# Fitting an antibody to a heavy-metal-associated domain

How does an antibody grip a surface where oily side chains lie among charges, small polar groups and exposed backbone? Nonpolar patches need covering, while buried polar groups need partners to replace the water they lose. A helix and neighbouring strands pose this problem in the target, a heavy-metal-associated domain-containing protein from Nafulsella turpanensis.

Target sequence: MEQNVKTRKFKTDINCDSCVRNVMPYLNSVSSVTSWNVDTTDKGKILTVHGTFKDEEVEQAVKDAGFIIRG

Starting antibody Fv: VH: QVQLQESGPGLVKPSETLSLTCAVSGYSISSLKLLGWIRQPPGKGLEWIGSIYNQRITFYNPSLKSRVTISVDTSKNQFSLKLSSVTAADTAVYYCAGQTRSGKEFDNWGQGTLVTVSS VL: QSVLTQPPSVSAAPGQKVTISCSGSSSNIEKFPVSWYQQLPGTAPKLLIYDNNKRPSGIPDRFSGSKSGTSATLGITGLQTGDEADYYCGTLDDNSDYVFGGGTKLEIK

Predicted complex (target, then binder):
């Protein structure tokens, strides 16, 4: 199986500083995620994720935090 | 390689504001997603003071929250700590640190600077 | 705020092994990755273990970490006098606040 490090961008509706605060514990609980970032000033609302994760792990964490996410 | 260095007055009078700066070198501070301040009273353990995410979003130790401000100056490649209304209990070695893994660990530390609050 | 509990001190002879425990809760250690920091006398802390059990470059494999439930453990084998230091666990809590354990002094006799 793979342990390859990758970087993936997801479109989300995370669009404010309080939104970032709310999603942060969910993303930080995903052990296969090395780092992540959201620039809420970017109109694309892009979540960038780095690590050995499967996309579904990140998608589920974002959904559990109450946000919409699409590839 | 990222290097961090604290600076500021080593002596602060009670009731005044402790003000420290952390200079970042070897890297643009805007590329470090999470930056933090930690302190250690003499002979005691580490206490997280607070962190700042993406230059804007702050997280503060609840026990200090009313007195703490952390901010970033990208033009100087520095970030700062202000702690208001200090007492002798605020005497400590103060460390700045970088968290390149989205706030999961402090992987780069400054050497620390002792701040004494004199009565 | 969250509390992480460590024994105040442990001791052992050179060549032996020790473990240092870190007890937390379901709101911190169970959910979030645990890190360990080594603080040699008179120096700043440095990252020793991250992500529960991973070593940064330059950390020898005689240092190990593990986590079970709400507790984490640092293991050190082949103890050397240069390992005499304070050791801290650290992790996030549910509020994205960071918390350190109280620290464990390792004495090499």
């Amino acid at each position: 199986m793979e342990q390859n490090v990758k970087t993936r961008k997801f479109k989300t509706d995370i669009n404010c500083d309080s939104c970032v605060r709310n999603v942060m514990p969910y993303l930080n609980s995903v052990s296969s995620v090395t780092s992540w970032n959201v620039d809420t000033t970017d109109k694309g609302k892009i979540l960038t994720v780095h690590g050995t994760f499967k996309d579904e792990e990140v998608e589920q964490a974002v959904k559990d935090a109450g946000f919409i996410i699409r590839g | 390689q990222v290097q961090l260095q604290e600076s500021g007055p080593g002596l602060v009078k009670p009731s005044e504001t402790l003000s420290l700066t952390c200079a970042v070198s070897g890297y643009s501070i805007s590329s470090l997603k999470l930056l933090g301040w930690i302190r250690q009273p003499p002979g005691k353990g580490l206490e997280w003071i607070g962190s700042i995410y993406n230059q804007r979003i702050t997280f503060y130790n609840p026990s200090l929250k009313s007195r703490v401000t952390i901010s970033v100056d990208t033009s100087k490649n520095q970030f700062s700590l202000k702690l208001s209304s200090v007492t002798a209990a605020d005497t400590a070695v103060y460390y700045c640190a970088g968290q390149t893994r989205s706030g999961k660990e402090f992987d780069n530390w400054g050497q620390g600077t002792l701040v004494t609050v004199s009565s | 705020q969250s509390v992480l509990t460590q024994p105040p001190s442990v001791s052992a002879a050179p060549g032996q092994k020790v473990t240092i425990s870190c007890s937390g809760s379901s709101s911190n250690i169970e959910k979030f990755p645990v890190s360990w920091y080594q603080q040699l006398p008179g120096t700043a802390p440095k990252l020793l273990i991250y992500d529960n059990n991973k070593r940064p470059s330059g950390i020898p494999d005689r240092f190990s970490g593990s986590k079970s439930g709400t507790s984490a453990t640092l293991g050190i084998t082949g103890l050397q006098t240069g390992d005499e230091a304070d050791y801290y666990c650290g992790t996030l809590d549910d509020n994205s606040d960071y918390v350190f354990g109280g620290g464990t002094k390792l004495e090499i006799k």

Numbering runs sequentially along each chain, without an antibody numbering scheme. All structures and binding outcomes here come from computation, not experiment. Each trial is compared with the parent sequence, the best design up to that point.

## Trial 1

Does heavy-chain I57N/R101K weaken or strengthen predicted binding? It weakens it. In the parent sequence, Ile57 rests against target Asp17, Val20 and Arg21, and Arg101 against target Thr34. The variant cannot be placed reliably, so its contacts are unknown. Losing isoleucine's nonpolar bulk may matter, but either replacement could be responsible.

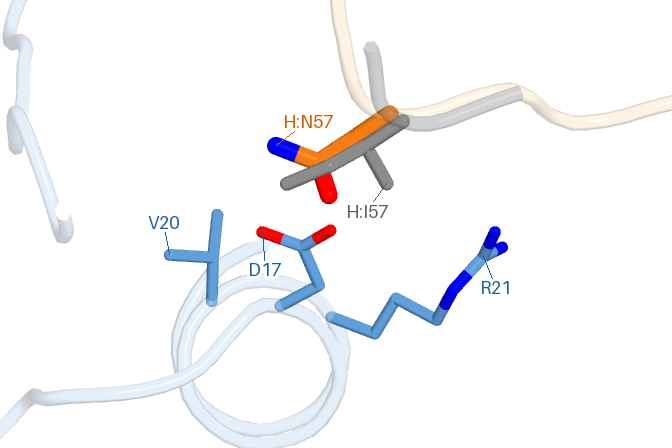
Heavy-chain I57N overlaid on the parent pose near target Asp17, Val20 and Arg21, with the old side chain gray, the new one orange and target residues blue. In every panel, a dashed line is a polar contact in that particular model; the description keeps to bonds found in a majority of the models.

## Trial 2

Is heavy-chain K33F/N54Q an upgrade or a downgrade for modelled binding? An upgrade, and both replacements are kept. In CDR-H1, Lys33 contacted target Asn37, whereas Phe33 lies against target Asn28, Ser35 and Trp36. Position 54 gives up a hydrogen bond to the target's Val38 backbone and only grazes Trp36 and Asn37. The ring's broad face plausibly helps, though its effect is not isolated.

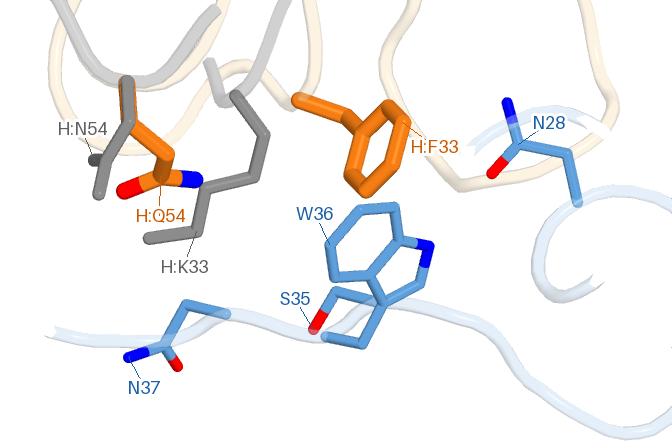
Heavy-chain K33F/N54Q near target Asn28, Ser35, Trp36 and Asn37, with the old binder overlaid on the new pose.

## Trial 3

Would ordering heavy-chain S102Y give me a better binder? Yes, by prediction, and it joins the parent sequence. In CDR-H3, Ser102 hydrogen-bonded to target Asn28 and Thr34, while tyrosine merely brushes Thr34, so local contacts do not explain the gain. The binder's repositioning might: heavy-chain Gln54 now meets target Asn37, and heavy-chain Lys104 regains target Asn28 and the Val30 backbone, although other contacts disappear.

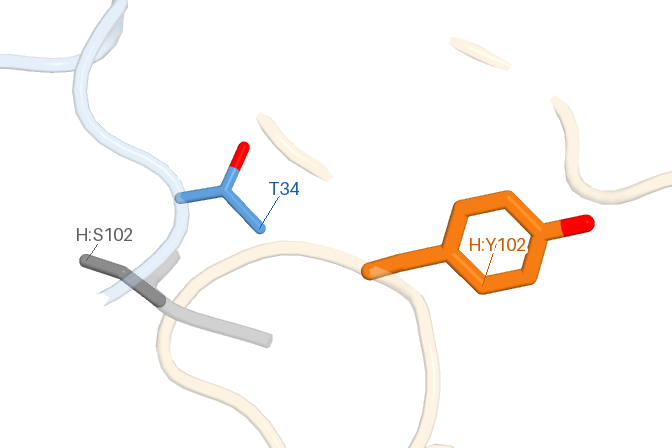
Heavy-chain S102Y near target Thr34, with the old binder overlaid on the new pose.

## Trial 4

Will the target be bound less tightly after light-chain K31R/F32Y? No, more tightly in the model, and both carry forward. In CDR-L1, Arg31 skims target Pro25, Tyr26 and Ser29, where lysine skimmed only Ser29. Tyr32 covers target Pro25, Asn28 and Ser29 just as phenylalanine did. Such similar contacts leave the improvement unexplained.

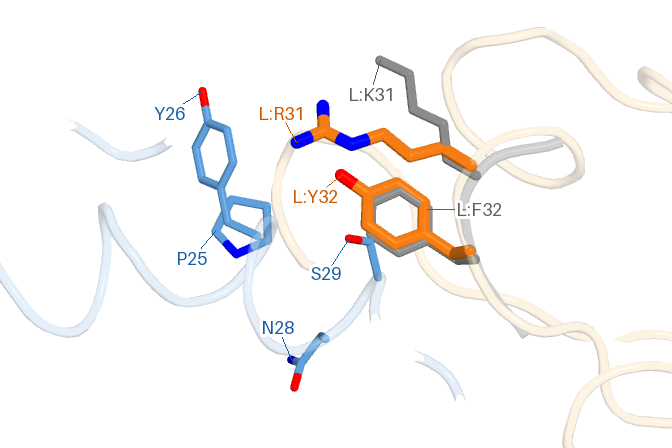
Light-chain K31R/F32Y near target Pro25, Tyr26, Asn28 and Ser29.

## Trial 5

Does heavy-chain F33N strengthen or weaken computed binding? It weakens it greatly. Phenylalanine's packing against target Ser35 and Trp36 dwindles to glancing contact, and heavy-chain Gln54 and Arg56 lose their hydrogen bonds to the target backbone. A small amide probably cannot fill the ring's space.

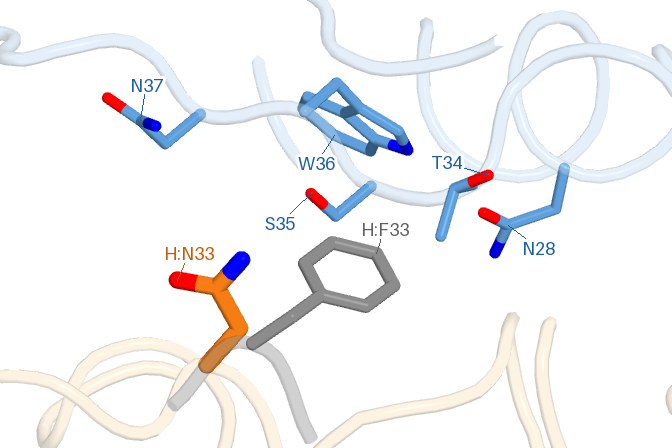
Heavy-chain F33N near target Asn28 and Thr34 through Asn37.

## Trial 6

Is heavy-chain I57S with light-chain R31S a predicted upgrade or downgrade? A large downgrade, with no dependable pose. Ile57 had leaned on target Asp17 and Arg21, while Arg31 made only light contact. As in trial 1, a polar residue at 57 may sacrifice useful packing, though again it is not tested alone.

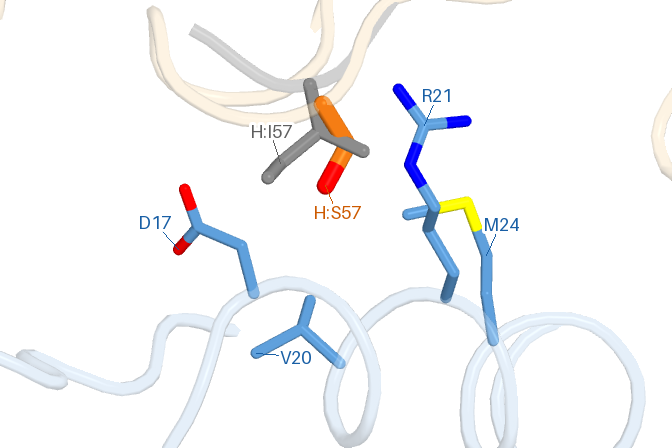
Heavy-chain I57S overlaid on the parent pose near target Asp17, Val20, Arg21 and Met24.

## Trial 7

Should I expect a better binder from heavy-chain F33Y/R56L? No, a much worse one is predicted. Tyr33 retains its packing and adds hydrogen bonds to target Asn28 and Trp36. Leu56 still touches target Asp17, but cannot reproduce arginine's salt bridge there or its hydrogen bond to the target's Val38 backbone. Those losses are a plausible cause, though tyrosine may contribute.

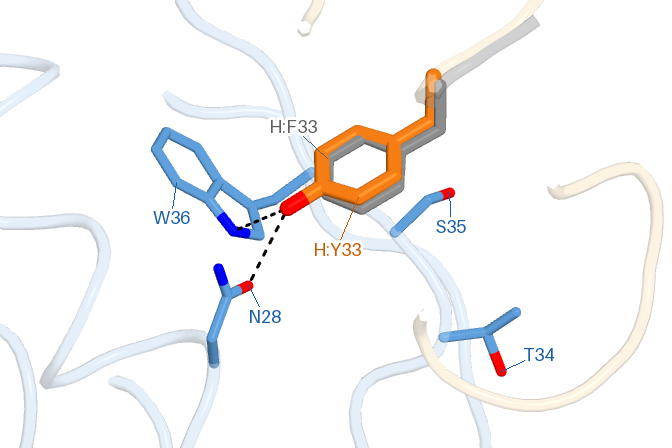
Heavy-chain F33Y near target Asn28, Thr34, Ser35 and Trp36.

## Trial 8

Will the target be held less tightly after heavy-chain R56Q with light-chain L92V? Yes, far less tightly in the prediction. Neutral Gln56 offers target Asp17 a hydrogen bond in place of a salt bridge and loses the target's Val38 backbone. The shorter Val92 lets go of target Asn28. Either loss could be costly.

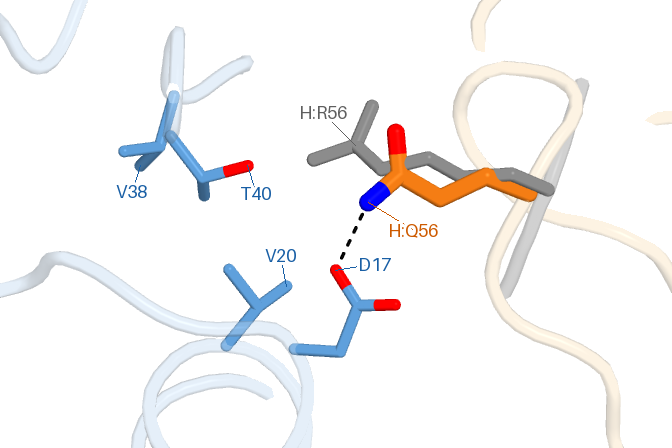
Heavy-chain R56Q near target Asp17, Val20, Val38 and Thr40.

## Trial 9

Does heavy-chain F33W weaken or strengthen modelled binding? It weakens it. Tryptophan still lies against target Ser35 and Trp36 and even adds a hydrogen bond to the Trp36 backbone. The contacts do not account for the decline; perhaps the larger ring fits less comfortably.

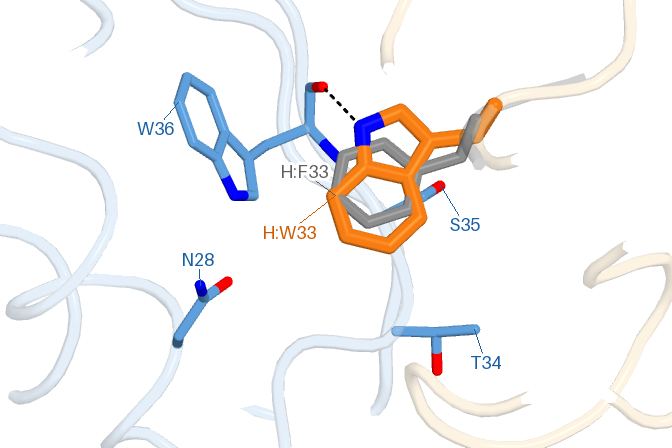
Heavy-chain F33W near target Asn28, Thr34, Ser35 and Trp36.

## Trial 10

Is heavy-chain R101H with light-chain R31W an upgrade or a downgrade? A steep downgrade in computed binding. His101 grazes target Glu2 and Thr34, where arginine grazed Thr34, and Trp31 keeps only a faint touch on target Ser29. These marginal contacts explain little, though removing two positive charges might matter.

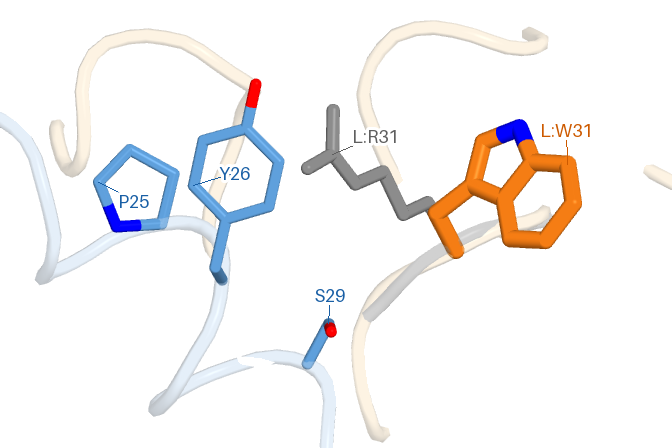
Light-chain R31W near target Pro25, Tyr26 and Ser29.

## Trial 11

Would heavy-chain Y53I with light-chain D94Y give me a better binder? No, the model expects a far worse one. Ile53 keeps target Met24 and adds Arg21, while position 94 drifts from brushing target Pro25 to brushing Asn22. The binder shifts, separating heavy-chain Ile57 and Thr58 from target Arg21, and heavy-chain Phe59 from target Met24. This disruption of CDR-H2 may outweigh the new contacts.

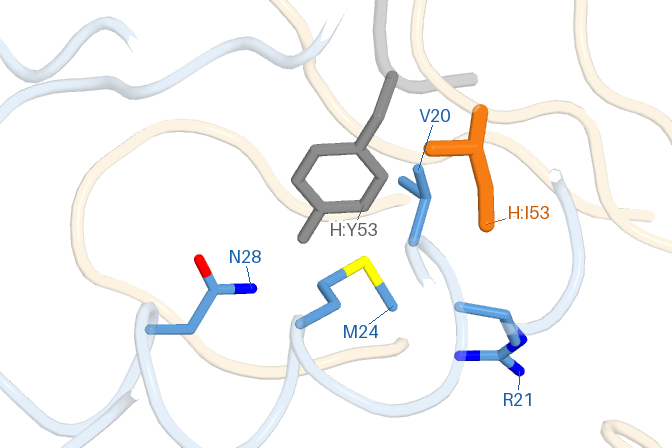
Heavy-chain Y53I near target Val20, Arg21, Met24 and Asn28.

## Trial 12

Will heavy-chain F33W/F59G loosen the hold on the target? Yes, the predicted hold is much looser. Trp33 stays against target Ser35 and Trp36, but glycine has no side chain to cover target Met24. Since F33W alone costs less, removing the Phe59 ring probably deepens the loss.

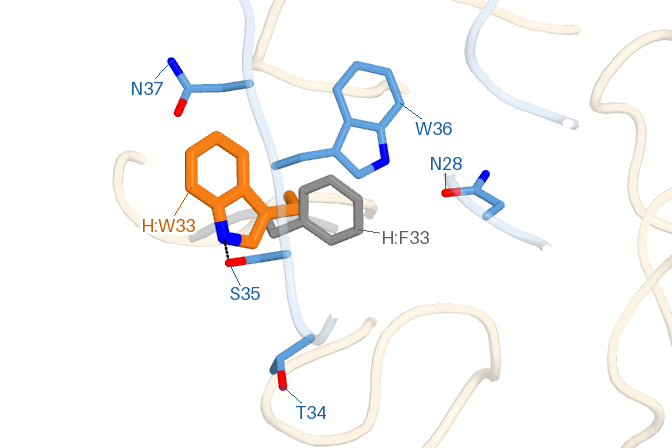
Heavy-chain F33W near target Asn28 and Thr34 through Asn37.

## Trial 13

Does heavy-chain F59Y with light-chain D51T weaken or strengthen binding? Neither; the prediction is about steady, and the parent sequence stays. Tyr59 still covers target Met24, and Thr51 meets target Ser31 as aspartate did. Preserving the ring's size apparently preserves its job.

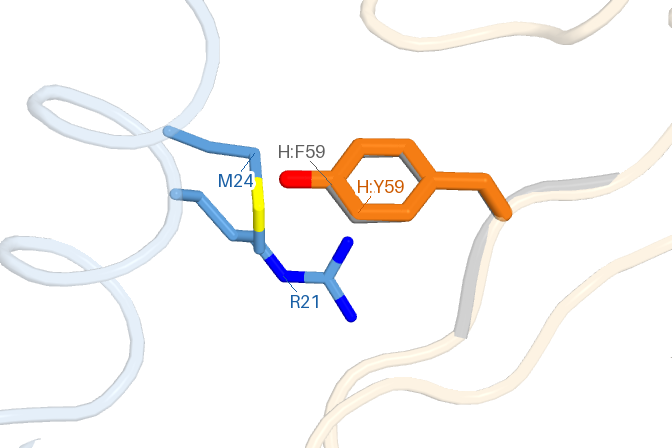
Heavy-chain F59Y near target Arg21 and Met24.

## Trial 14

Is heavy-chain F59W an upgrade or a downgrade for predicted binding? A large downgrade. Tryptophan leaves target Met24 for Asp17 and Arg21, and the binder moves. Heavy-chain Glu105 gains a salt bridge with target Arg21, but heavy-chain Phe33 and Gln54 lose contacts along the target strand. The double ring seems too bulky for the original seat.

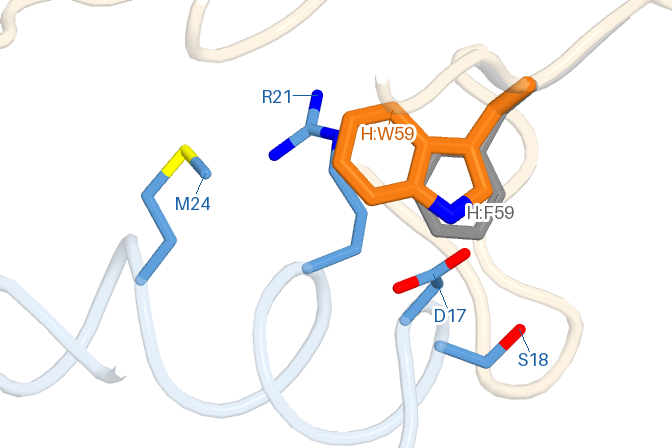
Heavy-chain F59W near target Asp17, Ser18, Arg21 and Met24, with the old binder overlaid on the new pose.

## Trial 15

Would ordering heavy-chain Y53F/R56K get me a better binder? No, a much worse one by computation, with no trustworthy pose. Tyr53 had covered target Met24, and Arg56 had linked target Asp17 and Val38. Lysine keeps the charge but lacks arginine's forked hydrogen-bonding head; that, or the missing tyrosine hydroxyl, could be responsible.

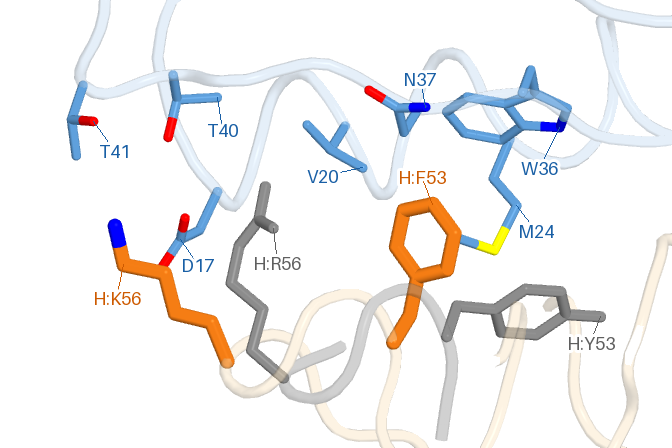
Heavy-chain Y53F/R56K near target Asp17, Val20, Met24, Trp36, Asn37 and Thr40.

## Trial 16

Will the target be bound less tightly after heavy-chain F33Y with light-chain Y32F? Yes, far less tightly in the model. Both rings keep their packing, and Tyr33 adds a hydrogen bond to target Trp36, while light-chain Asp51 loses target Ser31. These small changes do not clearly explain the drop or single out either replacement.

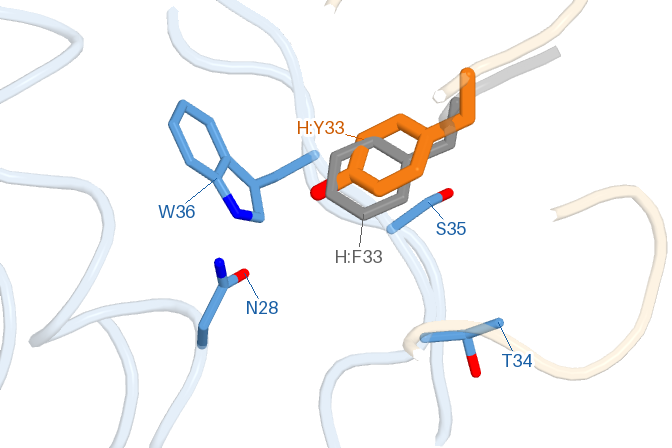
Heavy-chain F33Y near target Asn28, Thr34, Ser35 and Trp36.

## What this target wants

The best design comes from trial 4 and carries heavy-chain K33F/N54Q/S102Y and light-chain K31R/F32Y. It is predicted to bind far better than the start, with a confidently modelled interface.

Final sequence: VH: QVQLQESGPGLVKPSETLSLTCAVSGYSISSLFLLGWIRQPPGKGLEWIGSIYQQRITFYNPSLKSRVTISVDTSKNQFSLKLSSVTAADTAVYYCAGQTRYGKEFDNWGQGTLVTVSS VL: QSVLTQPPSVSAAPGQKVTISCSGSSSNIERYPVSWYQQLPGTAPKLLIYDNNKRPSGIPDRFSGSKSGTSATLGITGLQTGDEADYYCGTLDDNSDYVFGGGTKLEIK

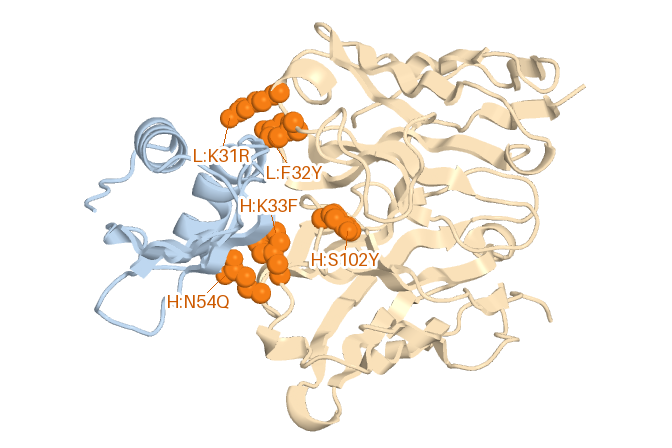
The final complex, with the target pale blue, the binder pale orange and side chains that differ from the start as orange spheres.

The predictions favor closely fitted rings: phenylalanine at heavy-chain 33 against target Ser35 and Trp36, and phenylalanine or tyrosine at heavy-chain 59 over target Met24. Tyrosine also beats serine at heavy-chain 102, despite little direct contact.

With less certainty, because these positions change only in pairs, they favor heavy-chain Arg56 opposite target Asp17, nonpolar Ile57 beside target Arg21, and Tyr53 on target Met24. The same caution applies to light-chain Arg31, Tyr32 and Leu92 around the target's Pro25 to Ser29 stretch. Heavy-chain Gln54, Gln99 and Lys104 supply polar partners for the target backbone.

The predictions argue against shrinking the rings at heavy-chain 33 and 59, enlarging them to tryptophan, or giving up Arg56 or Ile57. An added hydrogen bond, as position 33 shows, does not guarantee better predicted binding.